# Design review: an antibody Fv against Csx16

The target is Csx16, a bacterial CRISPR-associated protein.

Target sequence: MATYFVTRHGGALDWAARHNVMIDRALSHLRIEEIRPGDVVIGILPVHLAAEICAKPARYIQIAMDLPEERRGIELSADDMERHHARLVEYRVERAR

Starting Fv: VH: QVQLVQSGAEVKKPGASVKVSCKASGYIYASDYINWVRQAPGQGLEWMGWIIPIKGLTNYAQKVQGRVTMTADTSTSTAYMDLRSLRSDDTAVYYCARLPLLSIFRDRYGEDVWGQGTTVTVSS VL: DIVMTQTPLSLSVTPGQPASISCKSSQSLLNLLGIIALYWYLQKPGQPPQLLIYEASNRASGVPDRFSGSGSGTDFTLKISRVEAEDVGIYYCMQSVVAPITFGQGTKVEIK

The two are predicted to dock like this:
Amino acid sequence: MATYFVTRHGGALDWAARHNVMIDRALSHLRIEEIRPGDVVIGILPVHLAAEICAKPARYIQIAMDLPEERRGIELSADDMERHHARLVEYRVERAR
Amino acid sequence: QVQLVQSGAEVKKPGASVKVSCKASGYIYASDYINWVRQAPGQGLEWMGWIIPIKGLTNYAQKVQGRVTMTADTSTSTAYMDLRSLRSDDTAVYYCARLPLLSIFRDRYGEDVWGQGTTVTVSS
Amino acid sequence: DIVMTQTPLSLSVTPGQPASISCKSSQSLLNLLGIIALYWYLQKPGQPPQLLIYEASNRASGVPDRFSGSGSGTDFTLKISRVEAEDVGIYYCMQSVVAPITFGQGTKVEIK
Repeated sequence: MATYFVTRHGGALDWAARHNVMIDRALSHLRIEEIRPGDVVIGILPVHLAAEICAKPARYIQIAMDLPEERRGIELSADDMERHHARLVEYRVERAR
Repeated sequence: QVQLVQSGAEVKKPGASVKVSCKASGYIYASDYINWVRQAPGQGLEWMGWIIPIKGLTNYAQKVQGRVTMTADTSTSTAYMDLRSLRSDDTAVYYCARLPLLSIFRDRYGEDVWGQGTTVTVSS
Repeated sequence: DIVMTQTPLSLSVTPGQPASISCKSSQSLLNLLGIIALYWYLQKPGQPPQLLIYEASNRASGVPDRFSGSGSGTDFTLKISRVEAEDVGIYYCMQSVVAPITFGQGTKVEIK
């Protein structure tokens, strides 16, 4: 079982380290075929990928932030993430059909 | 079974440097933090910092910032703590440890590993 | 920095009697996942610390059930229901919510 950290935010690893979060692999893009049952994926992923993760079964943990709309998609430092109240929230996502 | 085996005791003069090694045997996760904790004679435990060996990322306690360098050689599964400009109040037992930082998985919760300790004595 | 305060700093106990140690933190010990990052250690004479309790209330593997931990928020307690001679040593609480990782001052437990 492994913890994957999937993000395009450059400071996210520094932020995770400040909070003593254990990470086995860091990726800019998820490769769903690498995820095995019991793995944990931390990131900000589209709902369909979160559903595929949960269907393995694996766990999806979202990095939630209070971002202004104009800041979305912009690379954030660890300090920026603290400023925007970054936190970890686990979701169970299932495709209905 | 994981073990952390540290280098032997050191006697140093003020102003010198010391480098303590910490070799992991058995299974250890590549992203595990190796923490360094020291204990002066008759005193409590003091965290000095950690290193993530595979990335070389470090975080140092403010009290030793600027005097400490933590490194790791993943090919030998060995972490190092180098403390410079030694003072008599650096006399302590130095431990390396894998501390239970987060309990995301059951196979990691409730588990820690400590080295046997390395006594560093700094005296004139 | 999160300050960890233990009381008492020293405790002398008759064998077979209970013991209780308090640890108070300067702020909440809930981590990013809502898990209490509070740990109890015993350091026996001449040995490295050994883990007793993880996440405030869970016994580590091989720890006798006479040890129990409780608490939430900023107030935590370690209890030994019946102290035995092998329980002598210094007990520490530790937090790992954020760096720097910090320890309490220690509570020395002795047999009368």

The site centers on a helix ending in W15–H19 and the loop that follows it, N20–D24. It also takes in the N-terminus and strand residues including V40, I42, R59, I61 and L88. Target residues carry no prefix, while binder residues are marked H: for heavy chain or L: for light chain and are numbered sequentially along each chain.

All structures here are modeled, and the effects on binding are computed estimates that no experiment has checked. Each variant is built from and compared with the current lead, initially the starting Fv.

## 1. L:L32S and L:I101T

Predicted affinity is lower with L:L32S and L:I101T. In the lead, L:L32 of CDR-L1 rests against W15, H19 and L88, while L:I101 only grazes N20. The variant has no reliable pose. Serine probably covers that largely nonpolar patch poorly, though the two swaps cannot be separated here.

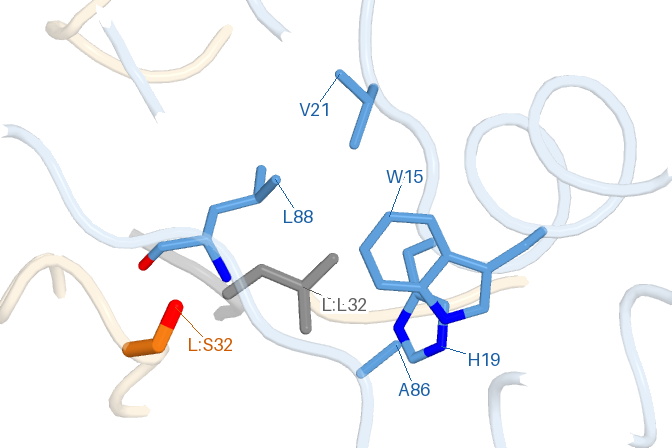
L:L32S is overlaid on the lead's pose near W15, H19 and L88, with the old side chain gray, the new one orange and target residues blue. Only one of the repeated predictions is pictured each time, with dashes for its possible hydrogen bonds; the discussion ignores those that don't recur across predictions.

## 2. H:I54L and L:V98P

The pair H:I54L and L:V98P is disfavored by the calculation. Beforehand, H:I54 of CDR-H2 has no consistent target contact, and L:V98 of CDR-L3 lies against H19. The variant cannot be placed with confidence, so the contacts leave this result unexplained.

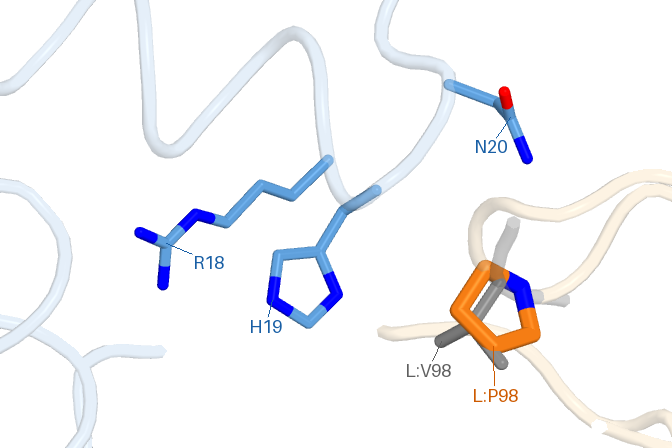
L:V98P is shown beside R18, H19 and N20.

## 3. H:D107Y, L:V98Q and L:A99V

Combining H:D107Y, L:V98Q and L:A99V gives a predicted loss. In the lead, H:D107 has no regular partner, L:V98 meets H19, and L:A99 brushes R18 and N20. Larger side chains may fit poorly at the helix end, but the new pose is too uncertain to tell.

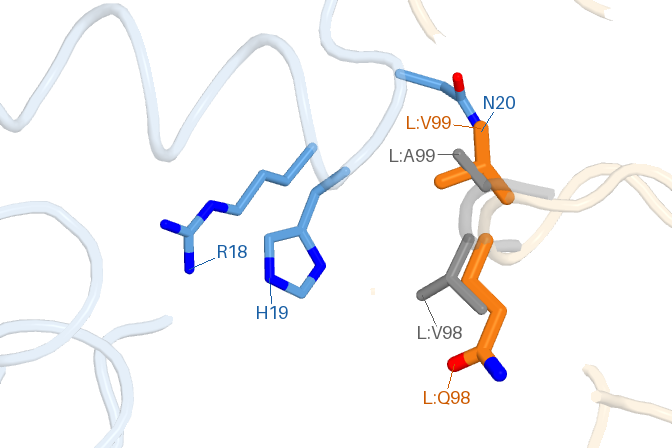
L:V98Q and L:A99V appear with R18, H19 and N20.

## 4. L:L33M and L:V97A

Together, L:L33M and L:V97A are predicted to boost binding, and this variant becomes the current lead. The CDR-L1 methionine sits on L88 as leucine did, and the CDR-L3 alanine keeps a marginal touch on H19 and N20. Flexible methionine might settle more comfortably, but the unchanged contacts do not explain the gain.

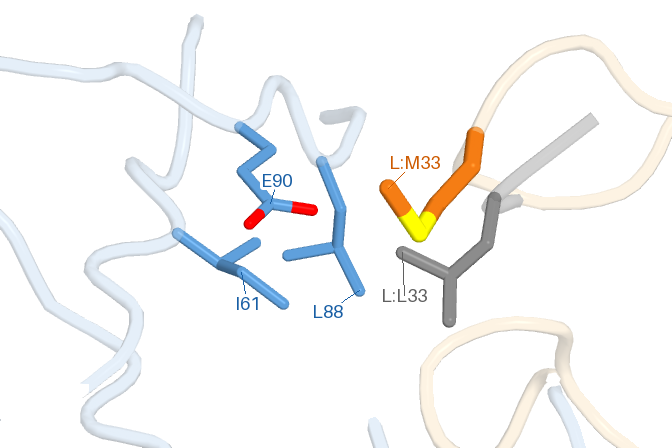
L:L33M is drawn with I61, L88 and E90.

## 5. H:I104L, L:M33Y and L:A97P

A large predicted loss follows H:I104L, L:M33Y and L:A97P. The lead's H:I104, in CDR-H3, touches I61 and hydrogen-bonds to R59 through its own backbone. L:M33 covers L88, and L:A97 skims H19 and N20. No dependable pose emerges, and either tyrosine's bulk or proline's backbone restraint could contribute.

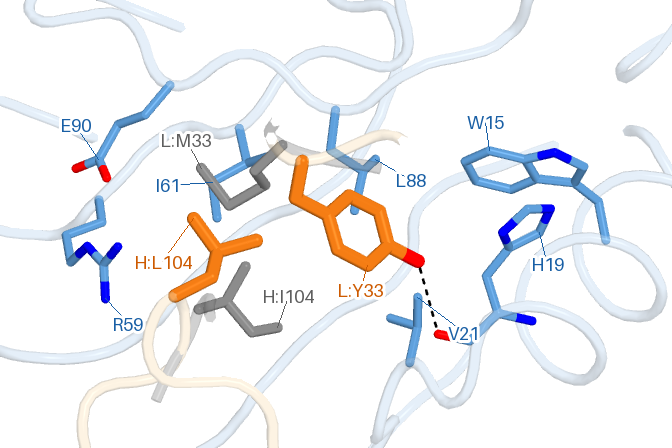
H:I104L and L:M33Y are shown with target residues including W15, R59, I61 and L88.

## 6. H:L102V, H:I104L and H:F105I

The CDR-H3 swaps H:L102V, H:I104L and H:F105I are predicted to diminish binding. H:L104 keeps the R59 bond and I61 contact while adding V40 and I42, and H:I105 meets M1 more fully than phenylalanine did. However, H:V102 loses leucine's contact with V21 and only grazes N20 and M22. That shorter reach plausibly outweighs the added packing.

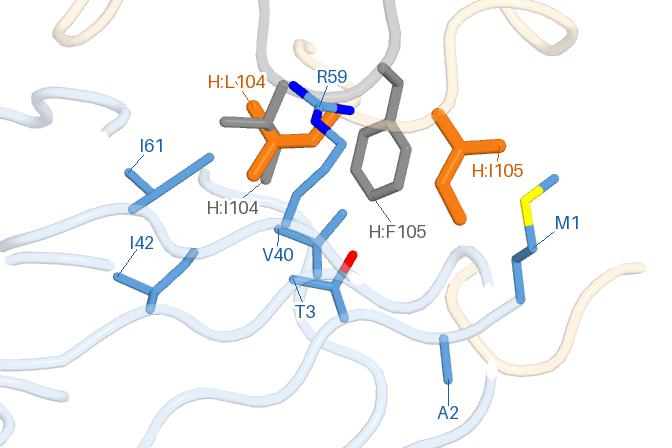
H:I104L and H:F105I appear among M1, V40, I42, R59 and I61.

## 7. H:W50L and L:I101T

With H:W50L and L:I101T, predicted affinity is essentially unchanged, so the lead stays. Leucine cannot make tryptophan's hydrogen bond to N20, and L:T101 remains as peripheral as isoleucine. New contacts elsewhere, H:D107 with M1 and L:A99 with R18, may compensate.

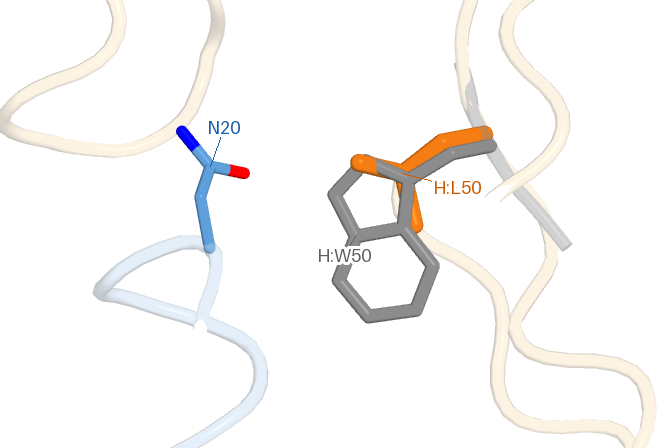
H:W50L is shown beside N20, with the earlier binder overlaid on the new pose.

## 8. H:L102T, L:L32Y and L:A99E

The set H:L102T, L:L32Y and L:A99E is strongly disfavored by the calculation. All three positions engage the target in the lead: H:L102 touches V21, L:L32 covers W15, H19 and L88, and backbone hydrogen bonds join L:L32 to L88 and L:A99 to R18. Added polarity, bulk or charge could disrupt these contacts, but there is no trustworthy pose to distinguish the causes.

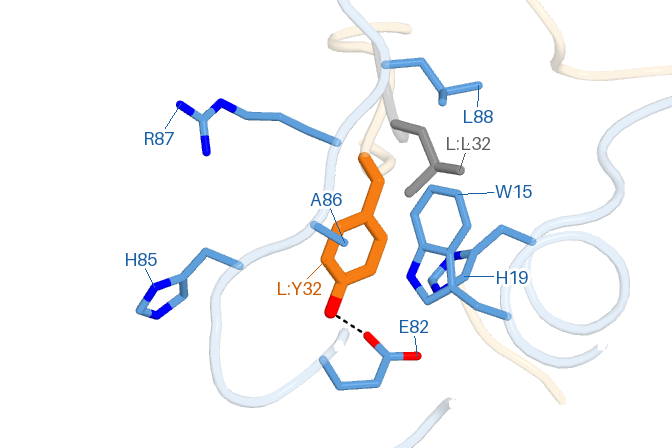
L:L32Y is drawn with neighbors including W15, H19 and L88.

## 9. H:S31G and H:F105I

Predicted affinity is higher with H:S31G and H:F105I, and both enter the current lead. In CDR-H1, glycine gives up serine's hydrogen bond to D24. H:I105 nestles against M1 and A2, where phenylalanine only skimmed M1 and T3, and H:R108 gains contact with M22. A branched aliphatic side chain may suit the N-terminus, although the same swap belongs to the disfavored variant 6 and is never tested alone.

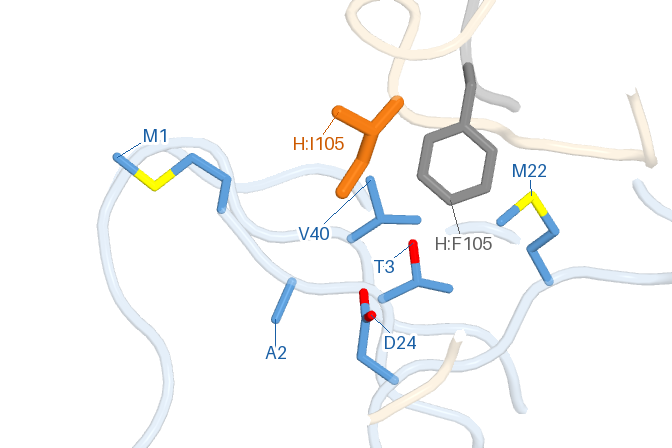
H:F105I is shown with M1, A2, T3 and V40.

## 10. H:I54L, H:I104L and L:V98P

Introducing H:I54L, H:I104L and L:V98P yields a large predicted gain, and all three carry forward. Their contacts stay the same: H:L54 has no consistent partner, H:L104 retains V40, I42, I61 and the R59 bond, and L:P98 lightly touches R18–N20. Elsewhere, H:A30 gains D24 while H:R108 loses M22.

These small shifts do not account for the size of the gain. Each swap has already appeared in a disfavored variant, which suggests that their value depends on the surrounding sequence, perhaps through loop shape.

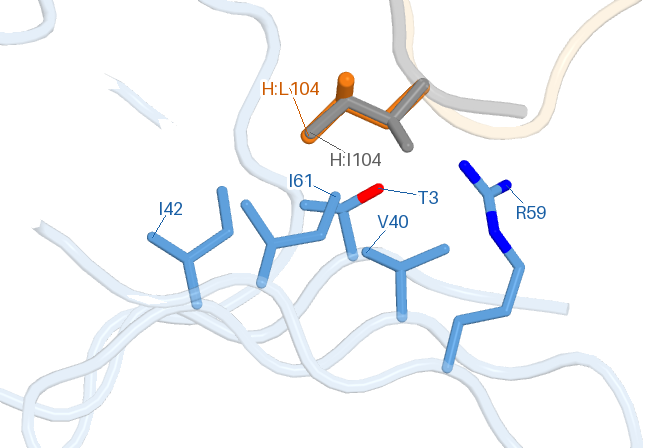
H:I104L appears with T3, V40, I42, R59 and I61.

## 11. H:Y33W and L:L32V

Pairing H:Y33W with L:L32V lowers predicted affinity. In CDR-H1, tryptophan still lies across N20–M22 and also reaches A17, but tyrosine's hydrogen bond to the V21 backbone disappears. L:V32 keeps leucine's contacts, while H:A30 leaves D24. The missing hydrogen bond is a plausible cause.

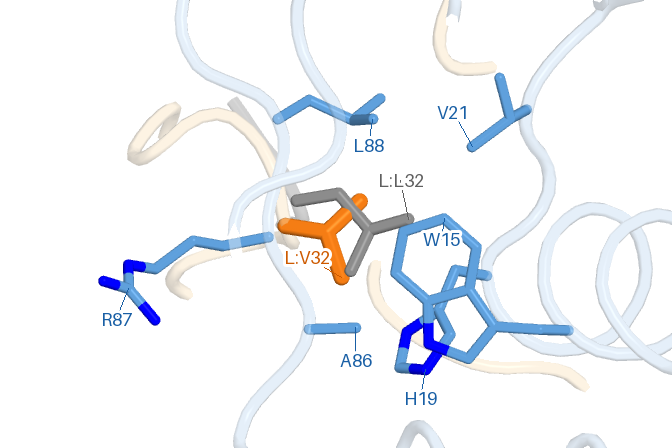
L:L32V is shown near W15, H19 and L88.

## 12. H:Y33T and H:L57H

H:Y33T with H:L57H is predicted to diminish binding sharply. The lead's H:Y33 spans N20–M22 and bonds to V21, whereas H:L57 hardly reaches A17. The variant's placement is uncertain, but threonine is probably too short to replace either the ring's packing or its distant hydroxyl.

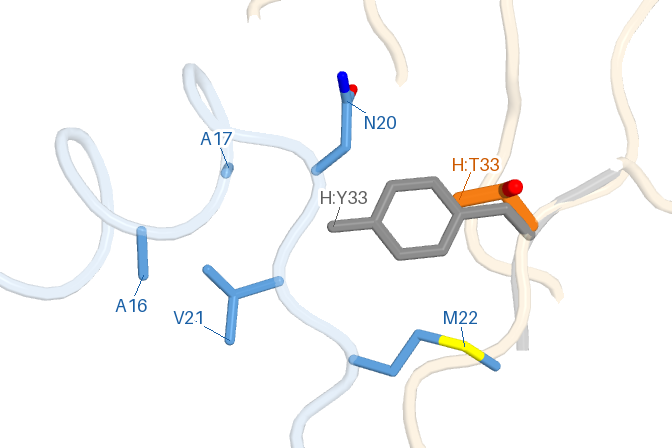
H:Y33T is overlaid on the lead's pose beside N20, V21 and M22.

## 13. H:Y33W, H:L102V and L:S96L

Predicted affinity is far lower after H:Y33W, H:L102V and L:S96L. Each original residue hydrogen-bonds to the target loop: H:Y33 to V21, the H:L102 backbone to N20 and M22, and the L:S96 backbone to N20. No reliable pose results, possibly because several parts of this network are disturbed at once.

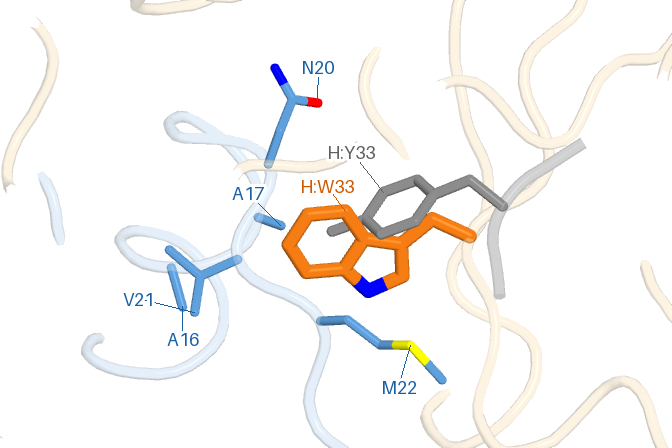
H:Y33W is drawn with A17, N20, V21 and M22.

## 14. H:L101I and L:A99L

The swaps H:L101I and L:A99L bring a steep predicted loss. In the lead, H:L101 presses against N20, and L:A99 shares a backbone hydrogen bond with R18. Branching nearer the backbone at the former, or extra bulk at the latter, could spoil that close approach, though no dependable model confirms it.

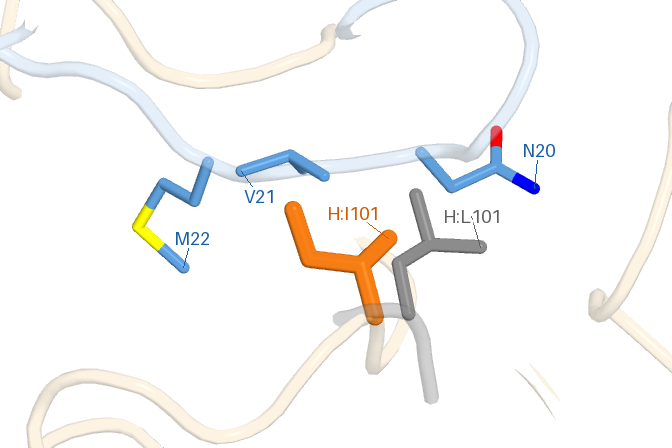
H:L101I appears beside N20, V21 and M22.

## 15. H:Y33F and H:L102F

The combination of H:Y33F and H:L102F is heavily disfavored by the calculation. H:F33 retains the N20–M22 packing but lacks the hydroxyl that bonds to V21. H:F102 loses leucine's V21 contact and its backbone bonds to N20 and M22. This suggests that nonpolar contact alone is insufficient here, although the cost cannot be divided between the swaps.

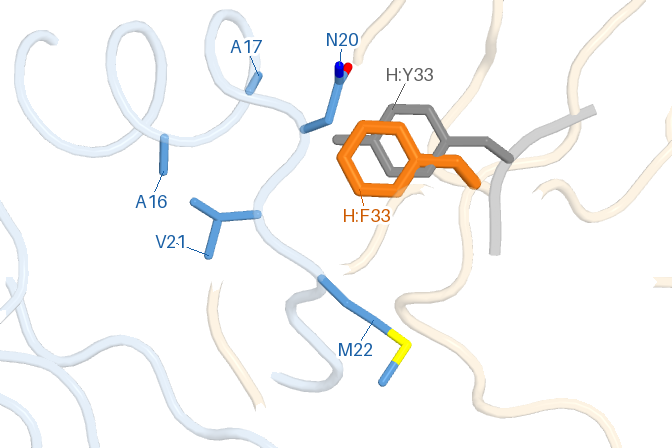
H:Y33F is shown with N20, V21 and M22.

## The resulting design

Variant 10 is the best overall, with predicted affinity far above the start and a confidently modeled interface. It carries H:S31G, H:I54L, H:I104L, H:F105I, L:L33M, L:V97A and L:V98P.

Final Fv: VH: QVQLVQSGAEVKKPGASVKVSCKASGYIYAGDYINWVRQAPGQGLEWMGWIIPLKGLTNYAQKVQGRVTMTADTSTSTAYMDLRSLRSDDTAVYYCARLPLLSLIRDRYGEDVWGQGTTVTVSS VL: DIVMTQTPLSLSVTPGQPASISCKSSQSLLNLMGIIALYWYLQKPGQPPQLLIYEASNRASGVPDRFSGSGSGTDFTLKISRVEAEDVGIYYCMQSAPAPITFGQGTKVEIK

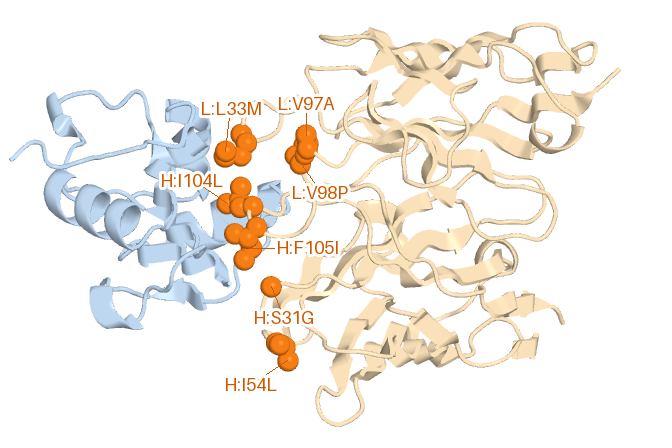
The final complex shows the target in pale blue and the binder in pale orange, with side chains that differ from the start as orange spheres.

## What Csx16 wants from a binder

The predictions favor a hydrogen-bonded grip on N20–M22, with a ring and hydroxyl at H:Y33 and leucines at H:L101 and H:L102. Backbone bonds from L:S96 to N20 and from the small L:A99 to R18 extend that grip. The H:W50 bond to N20 appears more dispensable.

Around this core, the models favor medium-sized, nonaromatic hydrophobic side chains: H:L104 on V40, I42 and I61, H:I105 at the N-terminus, L:L32 on W15, H19 and L88, and L:M33 on I61 and L88.

The calculations argue against replacing H:Y33 or H:L102, shrinking L:L32, placing tyrosine at L:L32 or L:M33, or enlarging L:A99. Because every variant combines swaps, these preferences are inferences, and a conservative swap disfavored in one background can merit another try in a new one.